Antibody side chains at the surface of a DUF4939 protein

The starting design is an antibody Fv whose heavy and light chains both rest against a mostly helical surface of the target, a DUF4939 domain-containing protein from Cyprinoidei.

Target sequence, possibly a single domain: MARPASFSGEAALCSGFLLQCSLYLEMQPHLFVTDRAKVSFIISLLSGRALQWAEALWTAQSPQIHSLEGFVKHFREVFGQSTTE

Starting design: VH: EVQLVESGGGVVQPGRSLRLSCAASEFTFSDYNMHWVRQAPGKGLEWVALIFFDGDKKYYADSVKGRFTISRDNSKNTLYLQMNSLRAEDTAVYYCARLVYYSPDYEEDRDVWGQGTTVTVSS VL: EIVMTQSPAFMSATPGDKVNISCKASQDVLHLVNWYQQKPGEAAIFIIQESKILLPGISPRFSGSGYGTDFTLTINNIESEDAAYYFCLQIFSSPWTFGGGTKVEIK

Co-folded model of the target and the binder:
Amino acid sequence: MARPASFSGEAALCSGFLLQCSLYLEMQPHLFVTDRAKVSFIISLLSGRALQWAEALWTAQSPQIHSLEGFVKHFREVFGQSTTE
Amino acid sequence: EVQLVESGGGVVQPGRSLRLSCAASEFTFSDYNMHWVRQAPGKGLEWVALIFFDGDKKYYADSVKGRFTISRDNSKNTLYLQMNSLRAEDTAVYYCARLVYYSPDYEEDRDVWGQGTTVTVSS
Amino acid sequence: EIVMTQSPAFMSATPGDKVNISCKASQDVLHLVNWYQQKPGEAAIFIIQESKILLPGISPRFSGSGYGTDFTLTINNIESEDAAYYFCLQIFSSPWTFGGGTKVEIK
Repeated sequence: MARPASFSGEAALCSGFLLQCSLYLEMQPHLFVTDRAKVSFIISLLSGRALQWAEALWTAQSPQIHSLEGFVKHFREVFGQSTTE
Repeated sequence: EVQLVESGGGVVQPGRSLRLSCAASEFTFSDYNMHWVRQAPGKGLEWVALIFFDGDKKYYADSVKGRFTISRDNSKNTLYLQMNSLRAEDTAVYYCARLVYYSPDYEEDRDVWGQGTTVTVSS
Repeated sequence: EIVMTQSPAFMSATPGDKVNISCKASQDVLHLVNWYQQKPGEAAIFIIQESKILLPGISPRFSGSGYGTDFTLTINNIESEDAAYYFCLQIFSSPWTFGGGTKVEIK
């Protein structure tokens, strides 16, 4: 399966990016055994504003980087189509 | 209740060293990144340093880099700040802080600040 | 390092007023600005995360807004217990930097 394309923070692309990441992770469970490994993989695909956010999250609150479910939910809150004016 | 208690402050001459301690209680200390924040008399807050929960990564304000060392002993629930080559501008109240990145899914996490310990650097 | 400029440095308010405190970043920090309240002789209290998220247990009279470089903390129906210093903090990059603070007094 092809590696997902990088994500730089465009809200219209958020759901598709996360879906591609989810499918890629599911196809290779032996490489991504822990949530930390899965979260690290997603971060490795980030660029621009999305990468800047992930670096801040990593620095500010490391316990949340250990949960794929929590990370993805927060990711959607920041970059998804929720909460605009 | 979650508590942080700083100690080790005092009056010292420029160029000397001090080591601050912060005793943590009522939470799992080893799960959290920890910070030092200081406040000079009559001035605002200044972030000083950060250490990751496992002690692996450390970050410093430019004003203290190379002179201060943050460390932790998770077996003793204690955070430290070694302050070398102290200068008059380091005079401040030093706060130990657990600064968390709040998420609605992890609502149990809140910021916690100590009461502070005073460091005075003067001739 | 990123400079956070708060205004005003000092203000006086009457109970019931709506108060706005401004915080301006020297560069784009996304929404990554936190707000703190510090009463005299006490440690600071975390009140607003990421520009607008109200922390649990903090009065709903507090709210925040902003993105990029311009941020505002708003206190509706200000009460005497809100007399304090208020600080913004950018957490976009190290070193983290506080604004200079805004002292709010209640008449």

All structures and binding outcomes here are computed predictions, not measurements. Antibody residues carry H: (heavy) or L: (light) and are numbered sequentially along each chain; target residues have no prefix.

In the light chain, L:L30 lies against R49 and W53, L:H31 against V78, L:F92 against Q52, and L:W96 against T59 and A60. In the heavy chain, H:N33 hydrogen-bonds to the T59 backbone, H:F52 covers W58 and T59, and H:Y101 meets L57, A60 and H74. H:D105 forms a salt bridge with K73, while H:Y106 touches Q64 and hydrogen-bonds to S67.

1. Changing L to F at position L:30 is predicted to stabilize the complex greatly, and this becomes the running best. The CDR-L1 side chain keeps R49 and W53 and now reaches V78 and F79, probably because a flat ring covers this largely hydrophobic patch more fully. L:D28 also engages R49, while L:H31 leaves V78 and H:Y101 leaves L57 and H74.

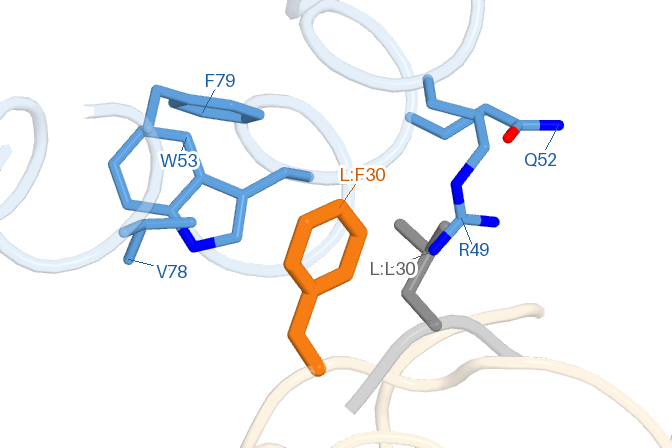
L to F at L:30, with the old side chain gray, the new one orange, and target R49, Q52, W53, V78 and F79 blue. Each close-up shows one of several predicted models, with close polar atoms joined by dashes; the text counts only contacts that most of the models share.

2. Combining L to A at position H:99 with F to L at position L:30 gives a far poorer predicted binder. It cannot be placed reliably. The reversion removes the ring that reaches V78 and F79. H:L99 has no steady target contact, so any cost of trimming it may involve support for CDR-H3.

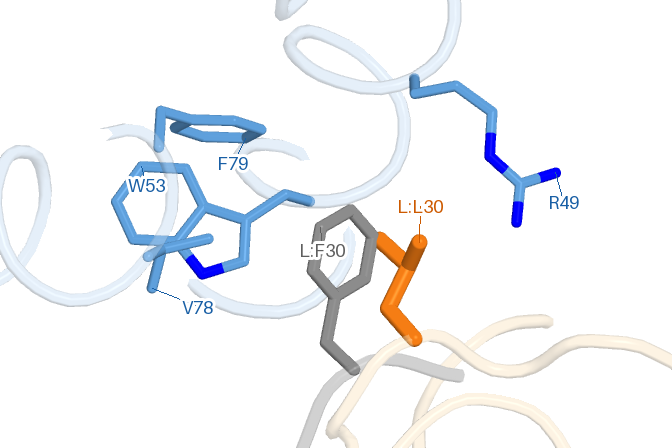
F to L at L:30, beside target R49, W53, V78 and F79.

3. With F to L at position L:92, the modelled interaction is essentially unchanged, and phenylalanine stays. Either side chain rests on Q52, suggesting that this CDR-L3 contact does not require a ring.

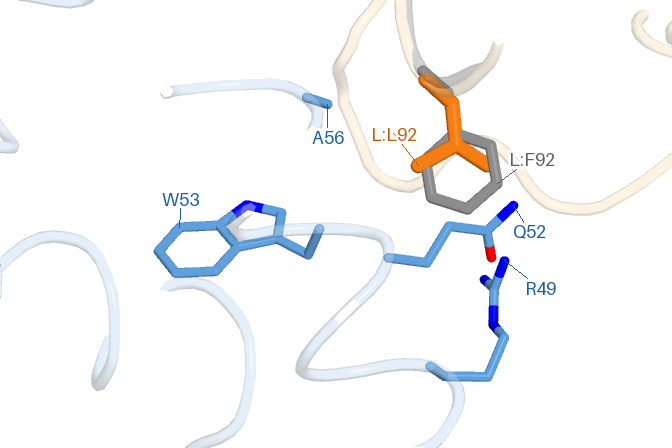
F to L at L:92, beside target R49, Q52, W53 and A56.

4. Changing I to L at position L:91 makes the modelled interface deteriorate sharply. The isoleucine only grazes A56 and A60, which does not explain why the variant lacks a dependable pose. Its branching near the backbone may help shape CDR-L3.

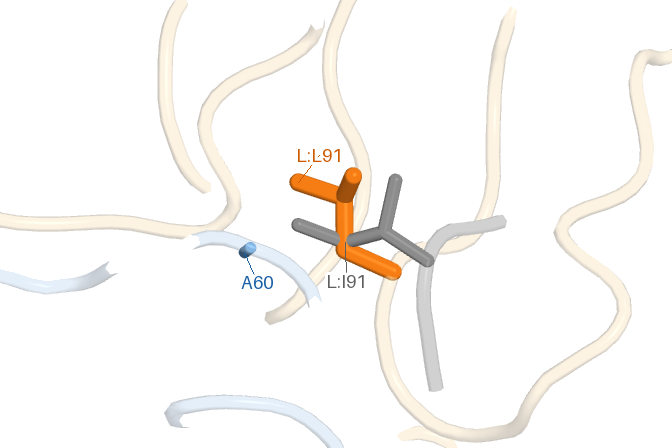
I to L at L:91, overlaid on the earlier pose near target A60.

5. Together, D to S at position H:31 and L to F at position H:50 have a neutral predicted effect, and neither is kept. H:31 exchanges a backbone hydrog­en bond to Q61 for glancing contact with S62, P63 and Q64, while H:F50 sits more fully on T59. The pose shifts: H:F53 gains P63, H:Y101 trades S62 for Q61 and H74, and H:N33 loses Q61. Gains and losses appear to cancel.

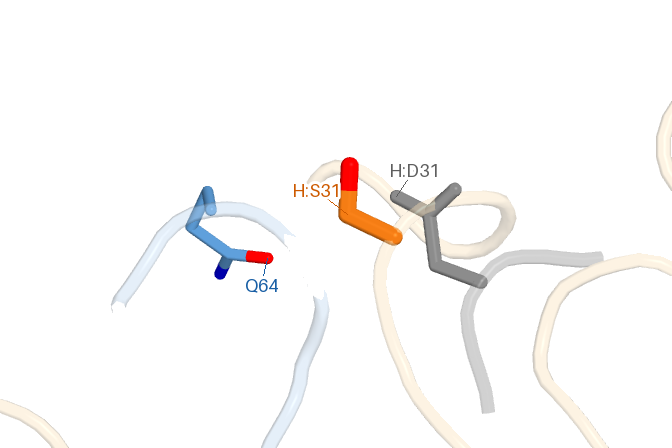
D to S at H:31, near target Q64.

6. After Y to L at position H:101, the modelled interaction gets stronger, and the change is carried forward. Tyrosine lies on S62 and P63; leucine lies on A60 and S62, and its backbone hydrogen-bonds to that of A60. The smaller side chain may let CDR-H3 approach closely enough for the main chains to pair.

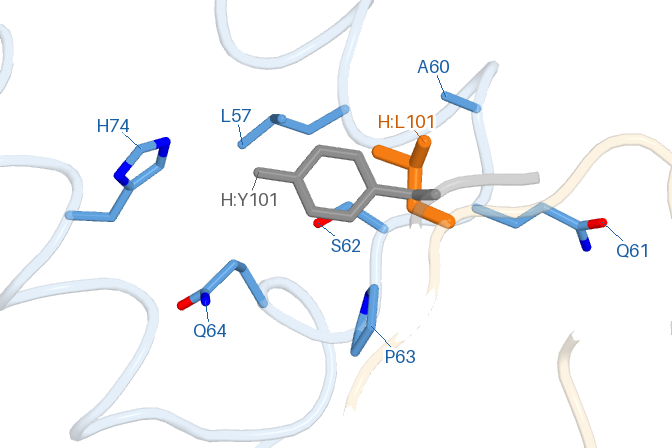
Y to L at H:101, among target L57, A60 through Q64, and H74.

7. Changing F to W at position H:52 is predicted to destabilize the complex. This CDR-H2 ring moves from T59 to W58, and H:L101 loses its backbone bond to A60. The bulkier indole may disturb the close fit nearby.

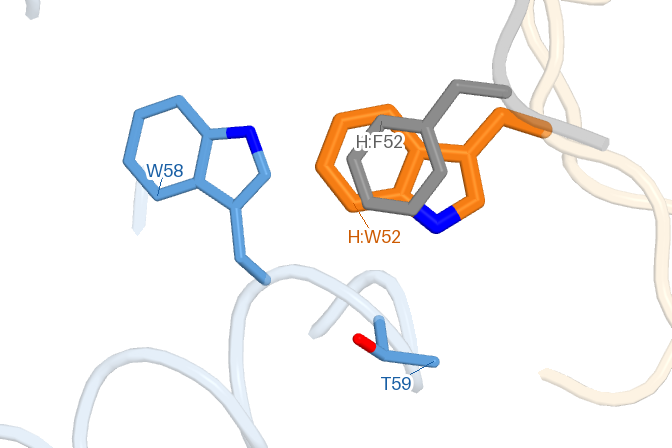
F to W at H:52, beside target W58 and T59.

8. This step pairs L to Y at position H:101 with Y to F at position H:102, and the predicted effect is strongly negative. H:Y101 touches A60 but lacks the backbone bond and the S62 contact, while H:102 loses its faint contact with P63. Undoing step 6 plausibly contributes, but the changes' shares are unresolved.

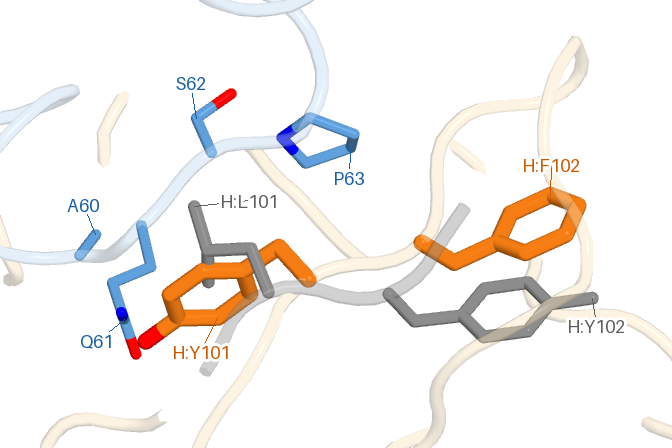
L to Y at H:101 and Y to F at H:102, near target A60 through P63.

9. With F to D at position H:53 and D to N at position H:109, the modelled interface improves, and both enter the running best. Neither old residue contacts the target steadily; now H:D53 brushes Q61, and H:N109 brushes Q61 and P63. Such light contacts neither explain the gain nor show which change supplies it.

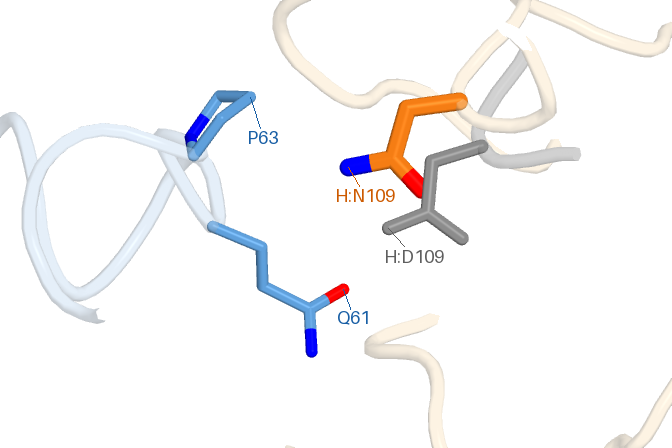
D to N at H:109, near target Q61 and P63.

10. Changing V to F at position H:100 yields a poorer predicted binder. The ring keeps Q61 and adds P63, but H:L101 loses its backbone bond to A60 and H:Y106 leaves H66. Extra bulk seems to unsettle the rest of CDR-H3.

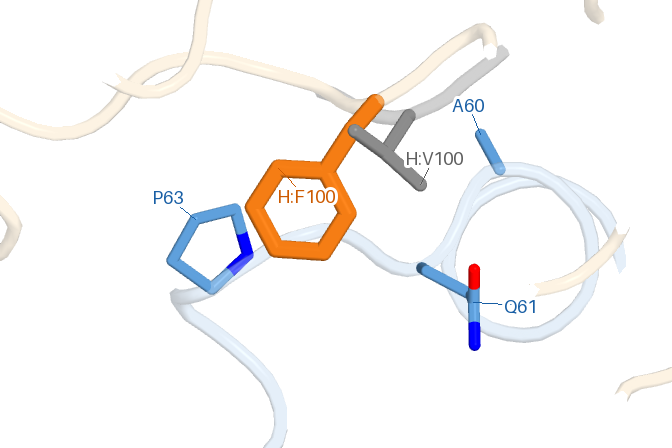
V to F at H:100, beside target A60, Q61 and P63.

11. On changing W to F at position L:96, the modelled interaction gets much weaker. Tryptophan spans T59 and A60, whereas the variant has no trustworthy placement. A smaller ring probably cannot fill the same space.

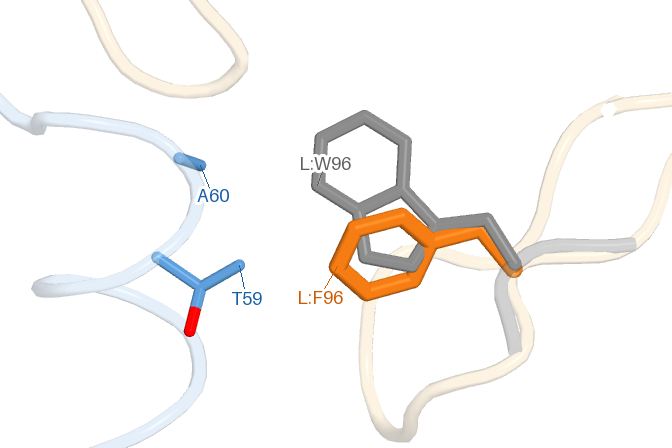
W to F at L:96, overlaid on the earlier pose near target T59 and A60.

12. Changing F to I at position L:30 is predicted to destabilize the complex severely. Isoleucine retains W53 but gives up R49, V78 and F79. Like the starting leucine, it appears too short to span the patch.

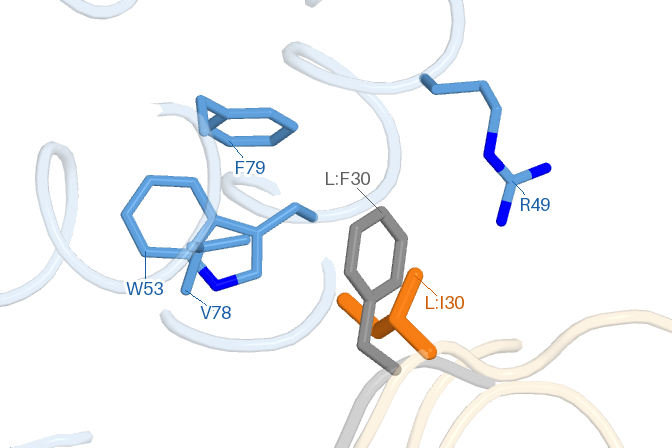
F to I at L:30, beside target R49, W53, V78 and F79.

13. With N to T at position H:33 and F to D at position L:30, the modelled interface deteriorates greatly. No reliable pose emerges. Threonine may not reproduce the hydrogen bonds of H:N33 to T59 and Q61, and aspartate probably suits the hydrophobic patch poorly despite nearby R49. Either change could be responsible.

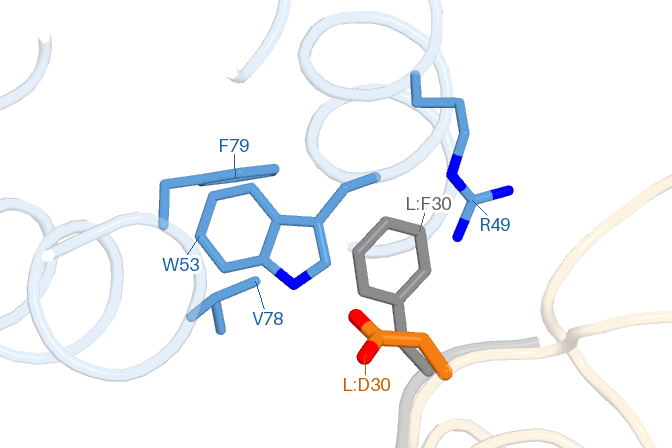
F to D at L:30, overlaid on the earlier pose near target R49, W53, V78 and F79.

14. For D to Q at position L:28 together with I to V at position L:91, the predicted effect is negative. Neutral glutamine loses the salt bridge and only skims R49, while valine grazes A56 but no longer A60. The lost charge pair is a plausible cause, though this step does not isolate it.

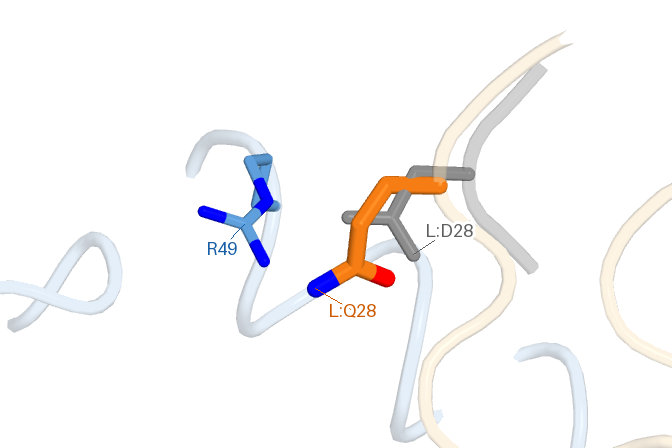
D to Q at L:28, beside target R49.

15. Combining L to D at position H:99 with F to W at position L:92 produces a much poorer predicted binder. Its placement is uncertain. Beforehand, H:L99 lightly touches A60 and L:F92 rests on Q52; a poorly accommodated charge, an oversized ring or both could be at fault.

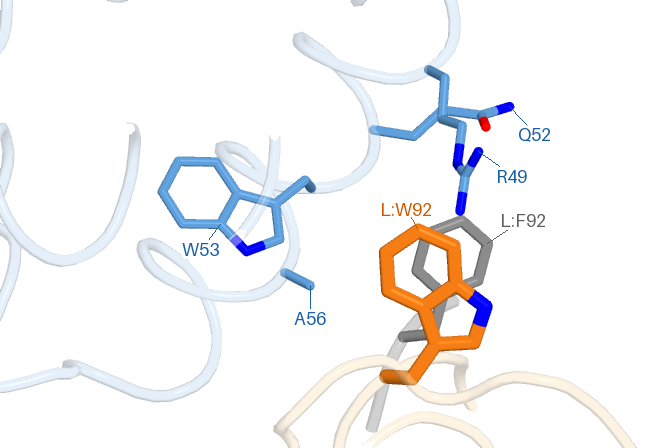
F to W at L:92, beside target R49, Q52, W53 and A56.

16. After F to W at position L:30, the modelled interaction gets far weaker. Tryptophan still meets R49, W53, V78 and F79, although H:Y106 loses H66. These contacts hardly explain so large a decline; perhaps the bigger ring alters how the antibody sits.

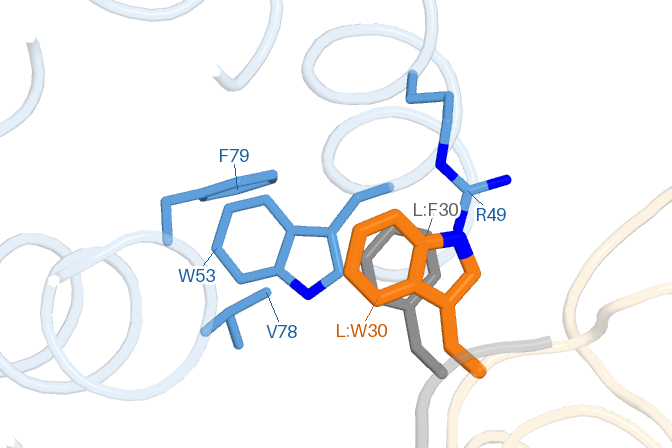
F to W at L:30, beside target R49, W53, V78 and F79.

17. Changing N to S at position H:33 has a strongly negative predicted effect. This CDR-H1 residue still touches Q61 but loses its hydrogen bonds to T59 and Q61. The backbone bonds from H:D31 to Q61 and H:L101 to A60 also vanish, suggesting that asparagine's longer amide holds a wider network in place.

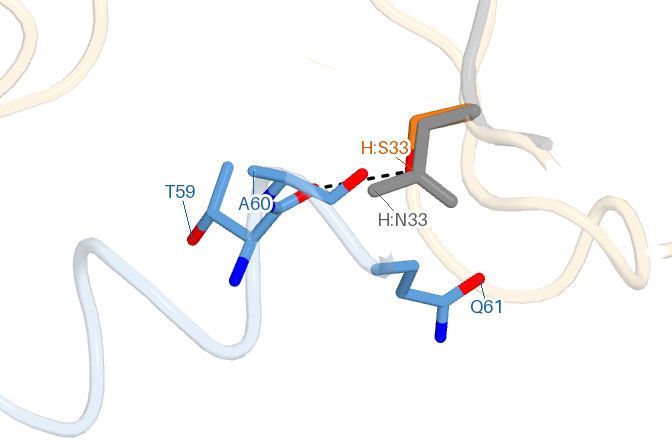
N to S at H:33, with the old binder overlaid on the new pose near target T59, A60 and Q61.

The best design overall comes from step 9 and carries L:F30, H:L101, H:D53 and H:N109. It is a far better predicted binder than the start, with an interface modelled at moderate confidence.

Final design: VH: EVQLVESGGGVVQPGRSLRLSCAASEFTFSDYNMHWVRQAPGKGLEWVALIFDDGDKKYYADSVKGRFTISRDNSKNTLYLQMNSLRAEDTAVYYCARLVLYSPDYEENRDVWGQGTTVTVSS VL: EIVMTQSPAFMSATPGDKVNISCKASQDVFHLVNWYQQKPGEAAIFIIQESKILLPGISPRFSGSGYGTDFTLTINNIESEDAAYYFCLQIFSSPWTFGGGTKVEIK

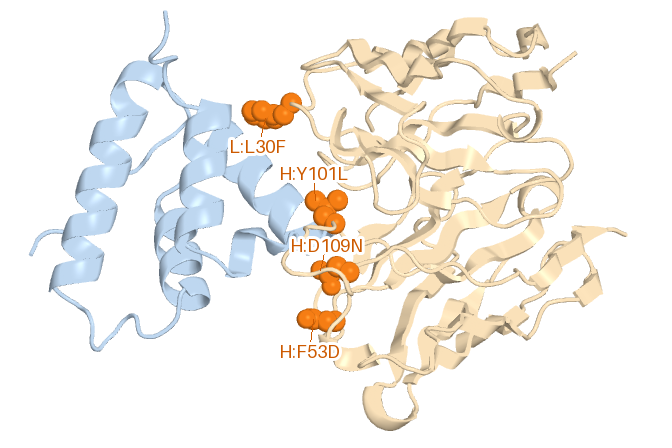
The final complex, with the target pale blue, the binder pale orange and side chains that differ from the start as orange spheres.

On the light chain, the predictions favor phenylalanine at L:30 across R49, W53, V78 and F79; leucine, isoleucine and tryptophan all fare much worse. They also favor tryptophan at L:96 over T59 and A60, isoleucine at L:91 and, less certainly, aspartate at L:28 opposite R49. At L:92, phenylalanine or leucine serves against Q52.

On the heavy chain, they favor close hydrogen bonding along T59, A60 and Q61, with asparagine at H:33 and leucine at H:101, flanked by phenylalanine at H:52 and compact valine at H:100. H:D53 and H:N109 are supported only as a pair. They argue against shrinking H:33 or L:96 and against enlarging H:52 or H:100, where new side-chain contact comes with the loss of the backbone bond to A60.